User: The target is a MmcQ/YjbR family DNA-binding protein from Lactobacillaceae.

Target sequence: MEMTKAELIELCSQGKRVSVDQPFNNPAHRNKIIFDALRHAASRKIFGLVYEKAGSLYVDLKSDLTGIDELVEAFPYILPGQHFTKQNWITLDINQMPSEAELSKLADASYQLTGSL

Starting minibinder: DEELENIVEDARGALESDEEDMLAFRLHQVETALRENPGMDGDIRRKLEALKRQLRARLREIRAQ

In silico complex, binder last:
Amino acid sequence: MEMTKAELIELCSQGKRVSVDQPFNNPAHRNKIIFDALRHAASRKIFGLVYEKAGSLYVDLKSDLTGIDELVEAFPYILPGQHFTKQNWITLDINQMPSEAELSKLADASYQLTGSL
Amino acid sequence: DEELENIVEDARGALESDEEDMLAFRLHQVETALRENPGMDGDIRRKLEALKRQLRARLREIRAQ
Repeated sequence: MEMTKAELIELCSQGKRVSVDQPFNNPAHRNKIIFDALRHAASRKIFGLVYEKAGSLYVDLKSDLTGIDELVEAFPYILPGQHFTKQNWITLDINQMPSEAELSKLADASYQLTGSL
Repeated sequence: DEELENIVEDARGALESDEEDMLAFRLHQVETALRENPGMDGDIRRKLEALKRQLRARLREIRAQ
């Protein structure tokens, strides 16, 4: 599926209360990858991390621990989390992902998991 | 080299800021650096190993609340 970074951020933010910033890019260093952190507006907890790497577009989302190994095995566009602990996070290769609806469901799930009380 | 030293500096900053998401991000960065650079300078390796332990310990404390 082809979309811009901005479109991905918008899709993942739909129906949510989101703020976006770049907390992981130290301005004193050369940054090869720019990370956009998607946060709950109130709690500031991160539910998504959007970035471009090697010509591909990615988003990291929190996922249910009990299903992650099965997802990674079943779907070529789902990888173990690349920037947080692998047990709680997945990485989606957006260029390979076939469905906006599935992307929305995974983003919603991450938002719910990170918004729990 | 310079990239590994930047990782050391950023991990130290995470311990100072003490924010869960930053600590988790920098811990993964440190772990990846140790795994992918087996031939790194010994002094840098020692710094990264120490930071890994500190980051893990602090995250465990935060997540236990």

Model: All structures and outcomes here are computed predictions, not measurements.

User: What does Asp10→Tyr do? The binder's aspartate, in helix 1, hydrogen-bonds to target Asn26 and His29.

Model: It is predicted to weaken binding greatly, so the starting design remains the incumbent. No reliable complex emerges, perhaps because the bulky ring does not replace the aspartate's hydrogen bonds in this setting.

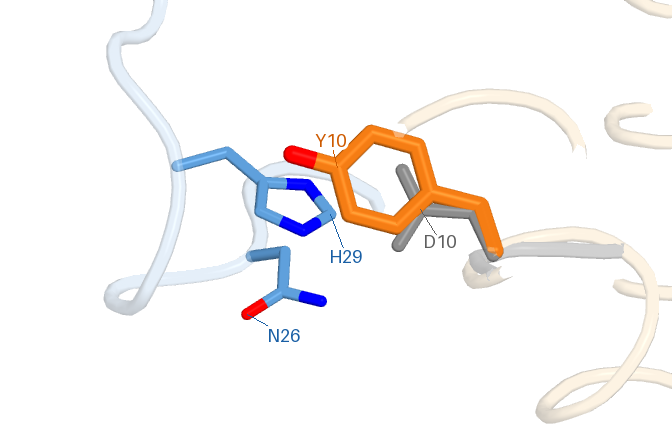
Asp10→Tyr overlaid on the earlier pose near target Asn26 and His29, with the old side chain gray, the new one orange and target residues blue. Only one of the repeated predictions is pictured each time, with dashes for its possible hydrogen bonds; only those that persist from model to model count as bonds in the text.

User: What about Phe25→Met with Arg26→Asn, in helix 2? Phe25 sits among target Phe24, Phe35, Leu49, His83 and Phe84, while Arg26 lies against target Phe24 and hydrogen-bonds to its backbone.

Model: This design comes out far behind in the prediction, with no dependable placement. Methionine may fill the aromatic pocket poorly, and asparagine may be too short to reach the backbone, but their effects cannot be separated.

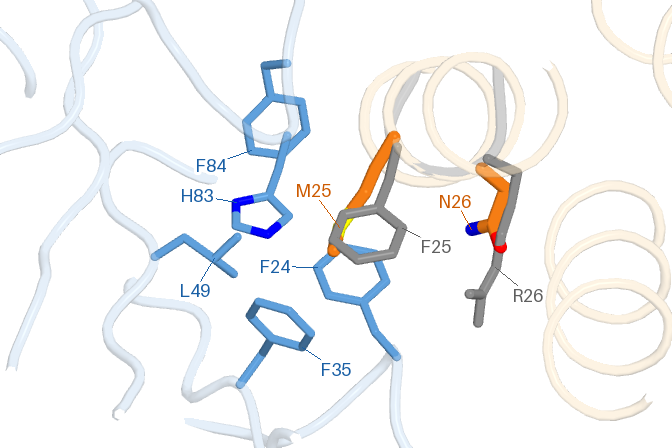
Phe25→Met and Arg26→Asn with target Phe24, Phe35, Leu49, His83 and Phe84.

User: And His28→Asn? This helix 2 histidine hydrogen-bonds to the backbone of target Gln82 and rests against Gln82, His83 and Phe84.

Model: The mutation is expected to enhance affinity, and the design becomes the incumbent. Asn28 keeps the backbone hydrogen bond and the contact with target His83. A smaller polar side chain may fit this loop more comfortably.

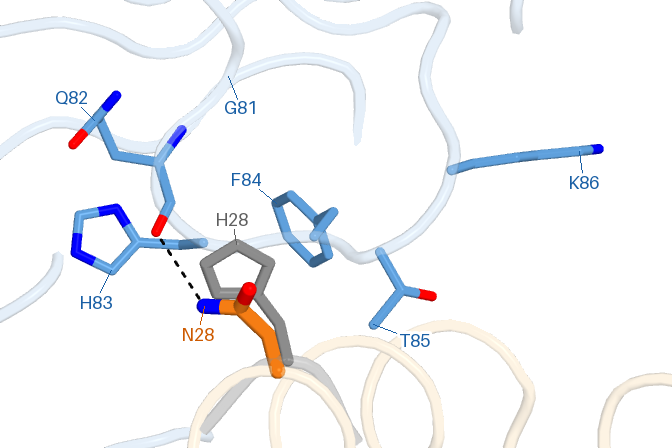
His28→Asn beside the target stretch from Gly81 to Lys86.

User: With Asn28 carried forward, how do Glu2→Arg and Phe25→Gln fare? Glu2, in helix 1, forms a salt bridge with target Arg30, and Phe25 occupies the aromatic pocket.

Model: The design is predicted to bind far more weakly, and its position is uncertain. Arginine could repel target Arg30, while glutamine would put a polar amide among hydrophobic groups. Either could be costly.

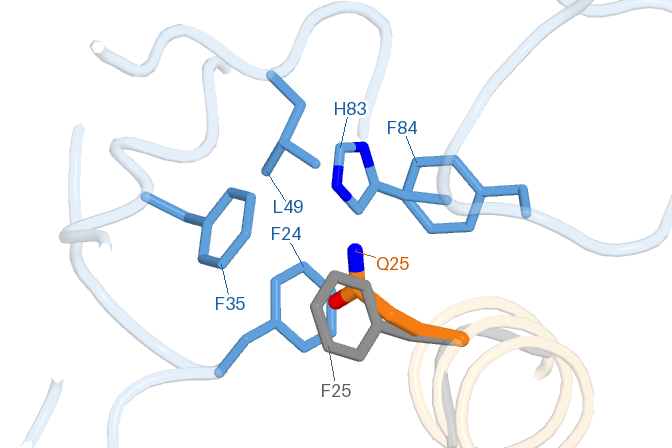
Phe25→Gln overlaid on the earlier pose, among target Phe24, Phe35 and Phe84.

User: What of Phe25→Tyr with Glu31→Asp? Phe25 fills that same pocket, whereas Glu31, further along helix 2, has no lasting target contact.

Model: The pair comes out behind in the prediction. Tyr25 still meets target Phe24, His83 and Phe84 but loses Phe35 and Leu49, and Asp31 remains unengaged. The hydroxyl probably keeps the ring from seating fully, though Asp31 may also contribute.

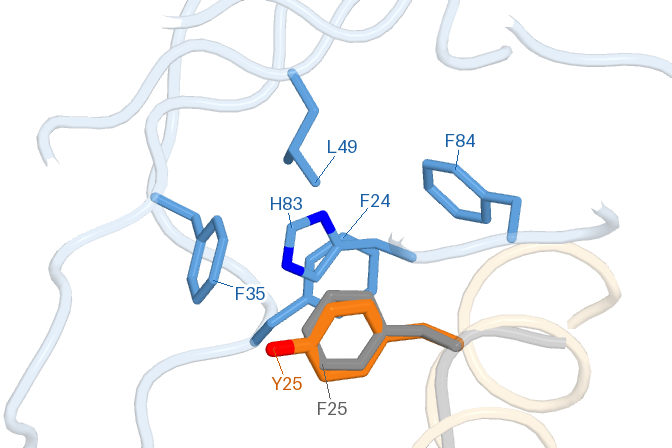
Phe25→Tyr with target Phe24, Phe35, Leu49, His83 and Phe84.

User: How about Asp10→Ala and Phe25→Leu, replacing the hydrogen-bond partner of target Asn26 and His29 along with the pocket's ring?

Model: Together they are expected to reduce affinity sharply, and no convincing complex forms. Alanine's side chain cannot hydrogen-bond, and leucine, though hydrophobic, lacks the flat face that may suit the target's rings.

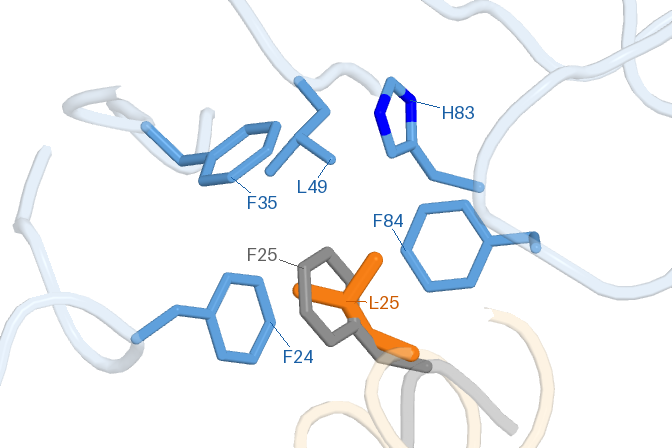
Phe25→Leu amid target Phe24, Phe35, Leu49 and Phe84.

User: What happens with Glu2→Asp and Glu9→Arg in helix 1? Glu2 pairs with target Arg30, and Glu9 touches and hydrogen-bonds to target His29.

Model: Predicted binding is much weaker. Neither new residue holds a steady contact, the binder shifts, and its Glu20 loses a salt bridge to target Lys45. Aspartate may be too short, and arginine may be unwelcome beside this basic target loop.

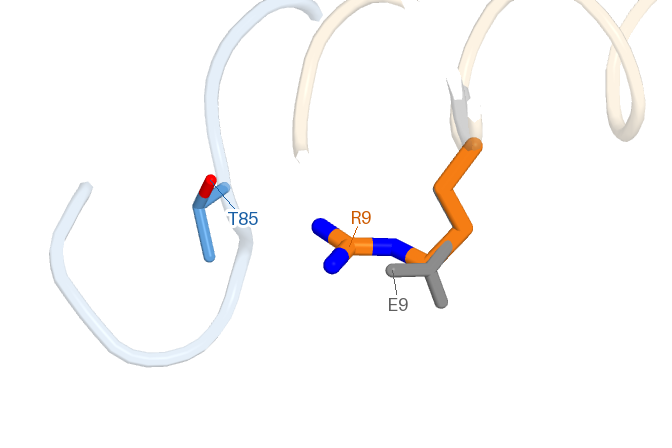
Glu9→Arg and target Thr85, with the old binder superimposed on the new pose.

User: And Asp10→Lys with Phe25→Val? The aspartate bonds to target Asn26 and His29, and the phenylalanine reaches target Phe35 and Leu49 in the pocket.

Model: The prediction puts this design far behind, without a trustworthy pose. Lysine reverses the charge and lengthens the side chain, while valine probably underfills the pocket and is less suited to a helix.

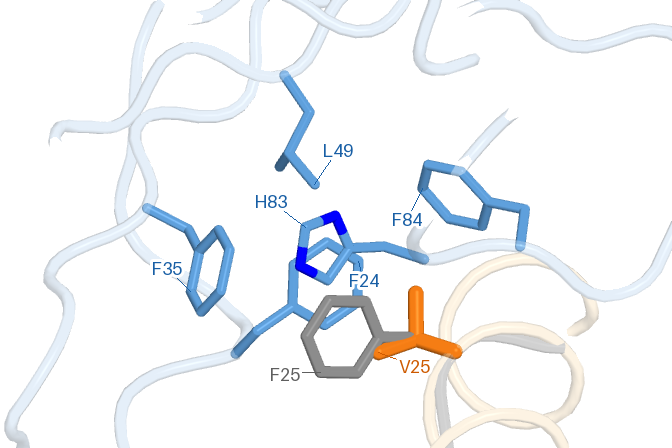
Phe25→Val overlaid on the earlier pose, near target Phe24, Phe35 and Leu49.

User: What about Asp21→Trp with Phe25→Tyr at the pocket? Asp21, in helix 2, forms a salt bridge with target Lys45, touches Ile46 and hydrogen-bonds to its backbone.

Model: These mutations are predicted to weaken binding severely, leaving the placement unresolved. The earlier Tyr25 design keeps a pose, which suggests that swapping the small anchoring acid for tryptophan adds to the damage.

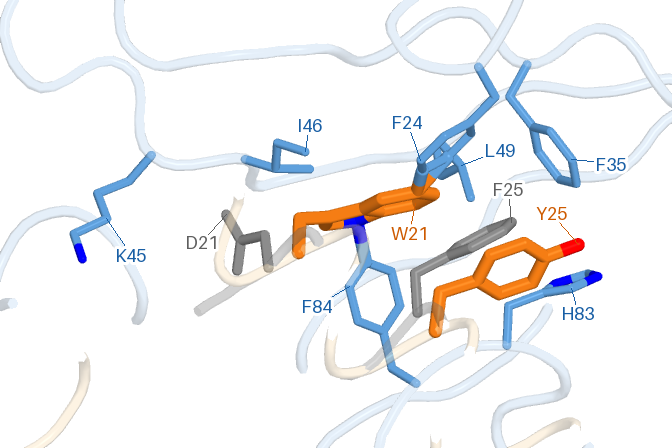
Asp21→Trp and Phe25→Tyr with target Lys45, Ile46, Phe24 and Phe84.

User: How does Asp10→Tyr alone fare now that Asn28 is present? Asp10 still hydrogen-bonds to target Asn26 and His29.

Model: Again it comes out far behind in the prediction, with no reliable complex. Asn28 apparently does not compensate for the exchange.

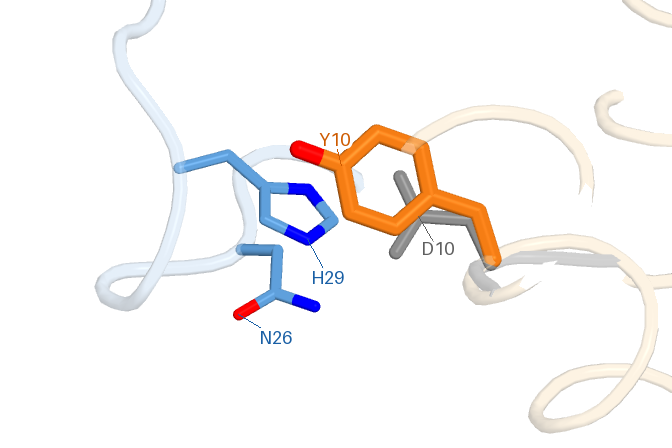
Asp10→Tyr overlaid on the earlier pose, beside target Asn26 and His29.

User: What if Asp10→Thr replaces that same hydrogen-bonding residue, alongside Ala24→Ser? Ala24, in helix 2, only grazes target His83 and Phe84.

Model: Affinity is expected to fall steeply. Thr10 has no stable contact, Ser24 hydrogen-bonds to target Asn31 in a shifted pose, and binder Glu3 loses its salt bridge to target Lys32. The new hydrogen bond seems a poor trade for those lost interactions.

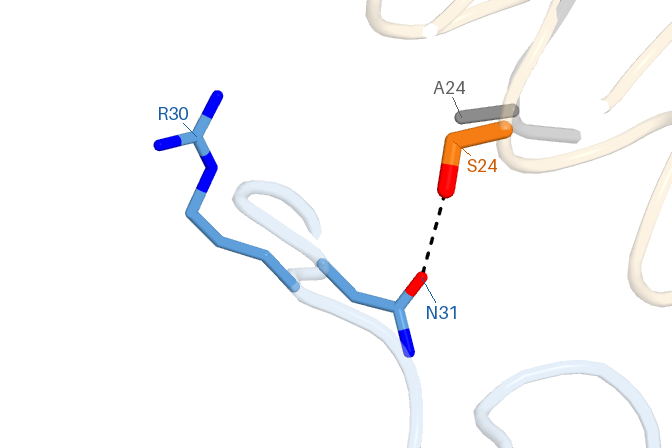
Ala24→Ser near target Arg30 and Asn31, with the old binder superimposed on the new pose.

User: And Glu20→Val with Phe25→Ile? Glu20, in helix 2, pairs with target Lys45, and Phe25 sits in the aromatic pocket.

Model: This design is predicted to bind much more weakly and cannot be placed with confidence. Valine cannot form the salt bridge, isoleucine lacks the ring, and both branch near the backbone, which may destabilize the helix.

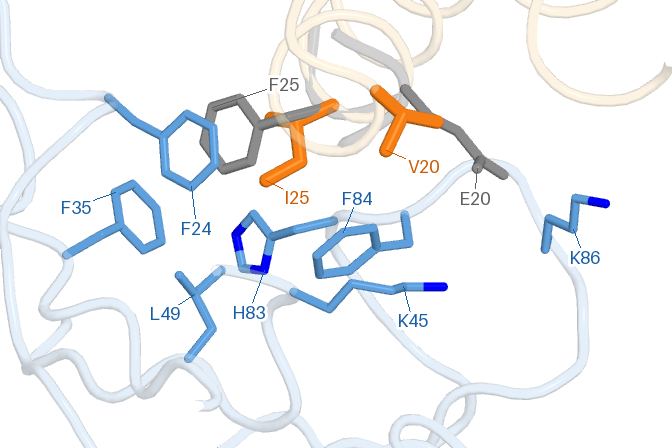
Glu20→Val and Phe25→Ile with target Lys45, Phe24, Phe35 and Phe84.

User: What do Glu2→Tyr and Arg26→Met do? Glu2 bridges to target Arg30, and Arg26 lies along target Phe24, bonding to its backbone.

Model: They are expected to reduce affinity. Tyr2 only brushes target Arg30, and Met26 makes no persistent contact. Losing the salt bridge, the backbone hydrogen bond or the packing could each play a part.

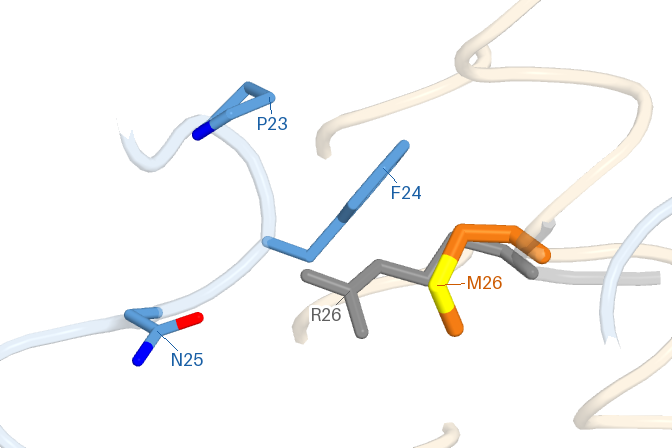
Arg26→Met beside target Pro23, Phe24 and Asn25.

User: How about Asp10→Tyr with Glu19→Asp? Asp10 bonds to target Asn26 and His29, while Glu19, in the loop before helix 2, has no steady partner on the target.

Model: The pair is predicted to strengthen binding, and both mutations join Asn28 in the incumbent. Tyr10 rests against target Asn26 and His29 and hydrogen-bonds to the latter, while Asp19 just grazes target Arg39. Since Tyr10 alone falls far behind on the same background, Asp19 makes the difference between those designs. Its faint contact does not explain why, though it might alter the binder's loop.

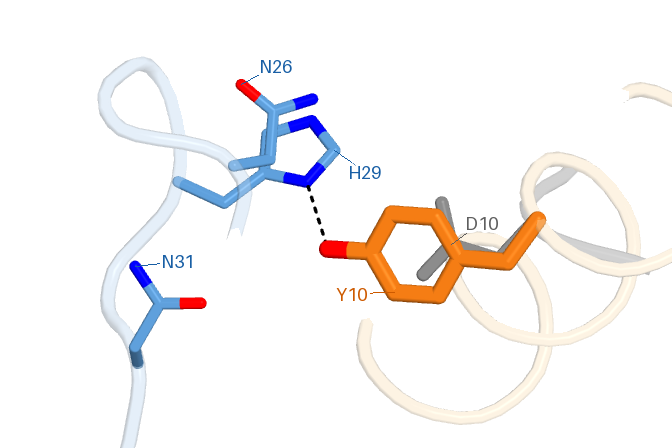
Asp10→Tyr with target Asn26, His29 and Asn31.

User: From there, what about Glu9→Asp and Lys52→Arg? Glu9 now only skims target Asn26 and His29, and Lys52, in helix 3, has no lasting target contact.

Model: The design comes out far behind in the prediction. It docks differently, with Asp9 touching target His29 and hydrogen-bonding to His29 and Asn31, while Arg52 stays unengaged. The shorter acid may favor an arrangement that suits the rest of the interface less well.

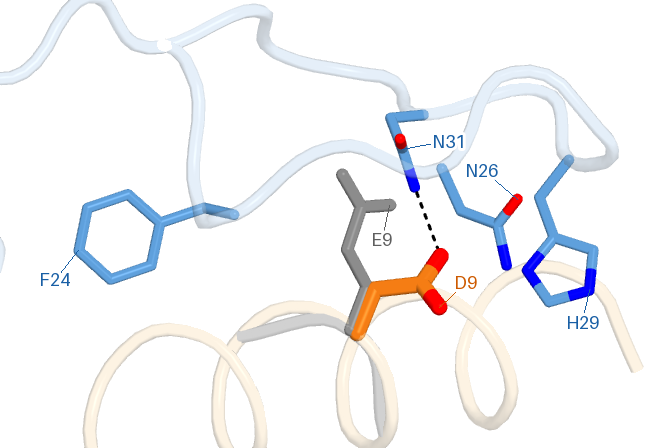
Glu9→Asp near target His29 and Asn31, with the old binder superimposed on the new pose.

User: And Asp1→Ser at the binder's N-terminus, with Ile62→Val in helix 3? Neither original residue contacts the target consistently.

Model: This design is predicted to bind more tightly and becomes the incumbent, keeping both mutations. Neither new residue engages the target steadily, so the contacts leave the gain unexplained.

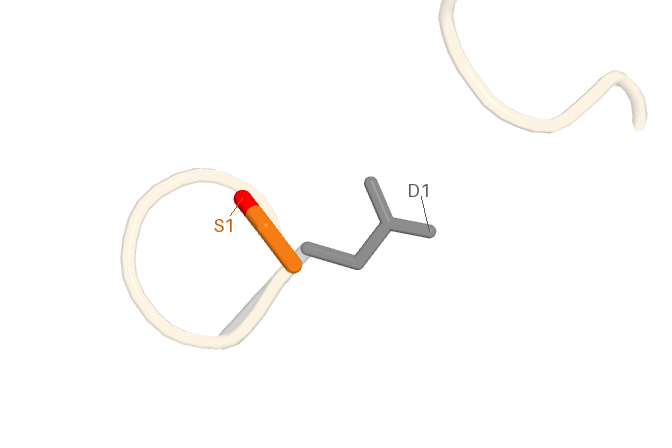
Asp1→Ser, with no target residue near enough to be drawn.

User: What about Ala24→Leu with Arg26→Glu? Ala24 now sits against target Phe84 and shares a backbone-to-backbone hydrogen bond with Thr85, while Arg26 still holds target Phe24.

Model: A large loss of affinity is expected, with no credible pose. Leucine may crowd the close backbone approach, and glutamate cannot donate the hydrogen bond that arginine supplies.

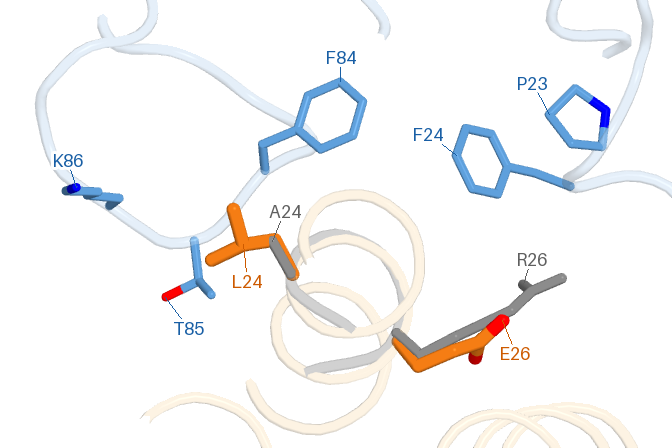
Ala24→Leu and Arg26→Glu overlaid on the earlier pose, near target Phe24, Phe84 and Thr85.

User: How do Asn6→Arg and Leu27→Met fare? Asn6, in helix 1, leans on target His29, and Leu27, in helix 2, on target Thr85.

Model: They are predicted to weaken binding greatly. The binder adopts another pose, in which Arg6 has no steady contact and Met27 meets target His29. The longer side chains may not fit the incumbent's arrangement.

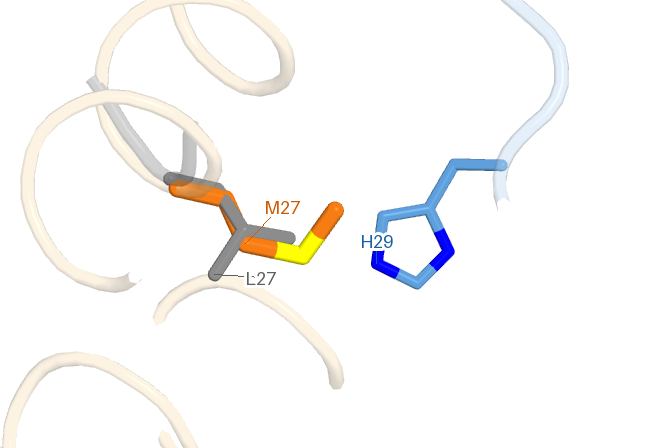
Leu27→Met by target His29, with the old binder superimposed on the new pose.

User: And Asp21→Leu with Arg26→Trp? Asp21 engages target Lys45 and the Ile46 backbone, and Arg26 bonds to the backbone of target Phe24.

Model: In the prediction this design falls far behind, with no well-defined complex. Hydrophobic bulk probably cannot substitute for the directed polar contacts flanking the pocket.

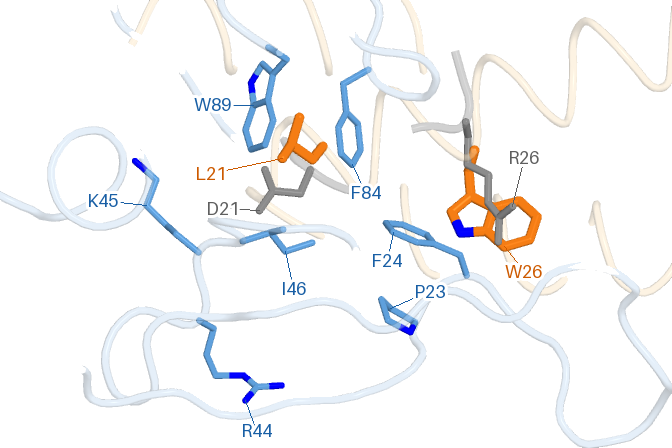
Asp21→Leu and Arg26→Trp with target Phe24, Lys45 and Ile46.

User: Which design is best overall, and what does this target want?

Model: The best carries Asp1→Ser, Asp10→Tyr, Glu19→Asp, His28→Asn and Ile62→Val. It comes out far ahead of the start in the prediction, with a confidently modelled interface.

Final sequence: SEELENIVEYARGALESDDEDMLAFRLNQVETALRENPGMDGDIRRKLEALKRQLRARLREVRAQ

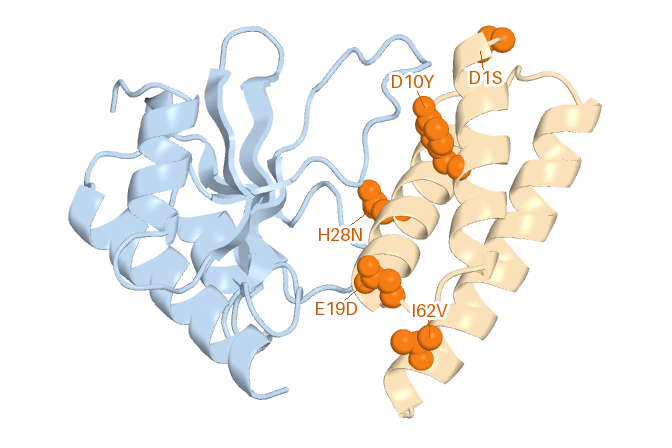
The whole final complex, with the target pale blue, the binder pale orange and side chains that differ from the start as orange spheres.

The predictions favor a helix 2 that places Phe25 among target Phe24, Phe35, Leu49, His83 and Phe84. Every design replacing it falls behind, although each also carries another mutation. Around that ring they favor acids at binder positions 20 and 21 for target Lys45, Arg26 for the backbone of target Phe24, and a compact Asn28 for the backbone of target Gln82. A small Ala24 appears to allow a close approach to target Thr85, while binder Met22 and Leu27 add hydrophobic packing.

On helix 1, the favored design keeps Glu3 for target Lys32, and Asn6 and Glu9 near target His29. Position 10 appears to need a hydrogen bond to that histidine, from aspartate or, when Asp19 accompanies it, tyrosine. The predictions generally disfavor designs that trade the charged anchors of helix 2 for hydrophobic groups, add positive charge to the contacting face of helix 1, or gain a local hydrogen bond at the cost of the overall pose.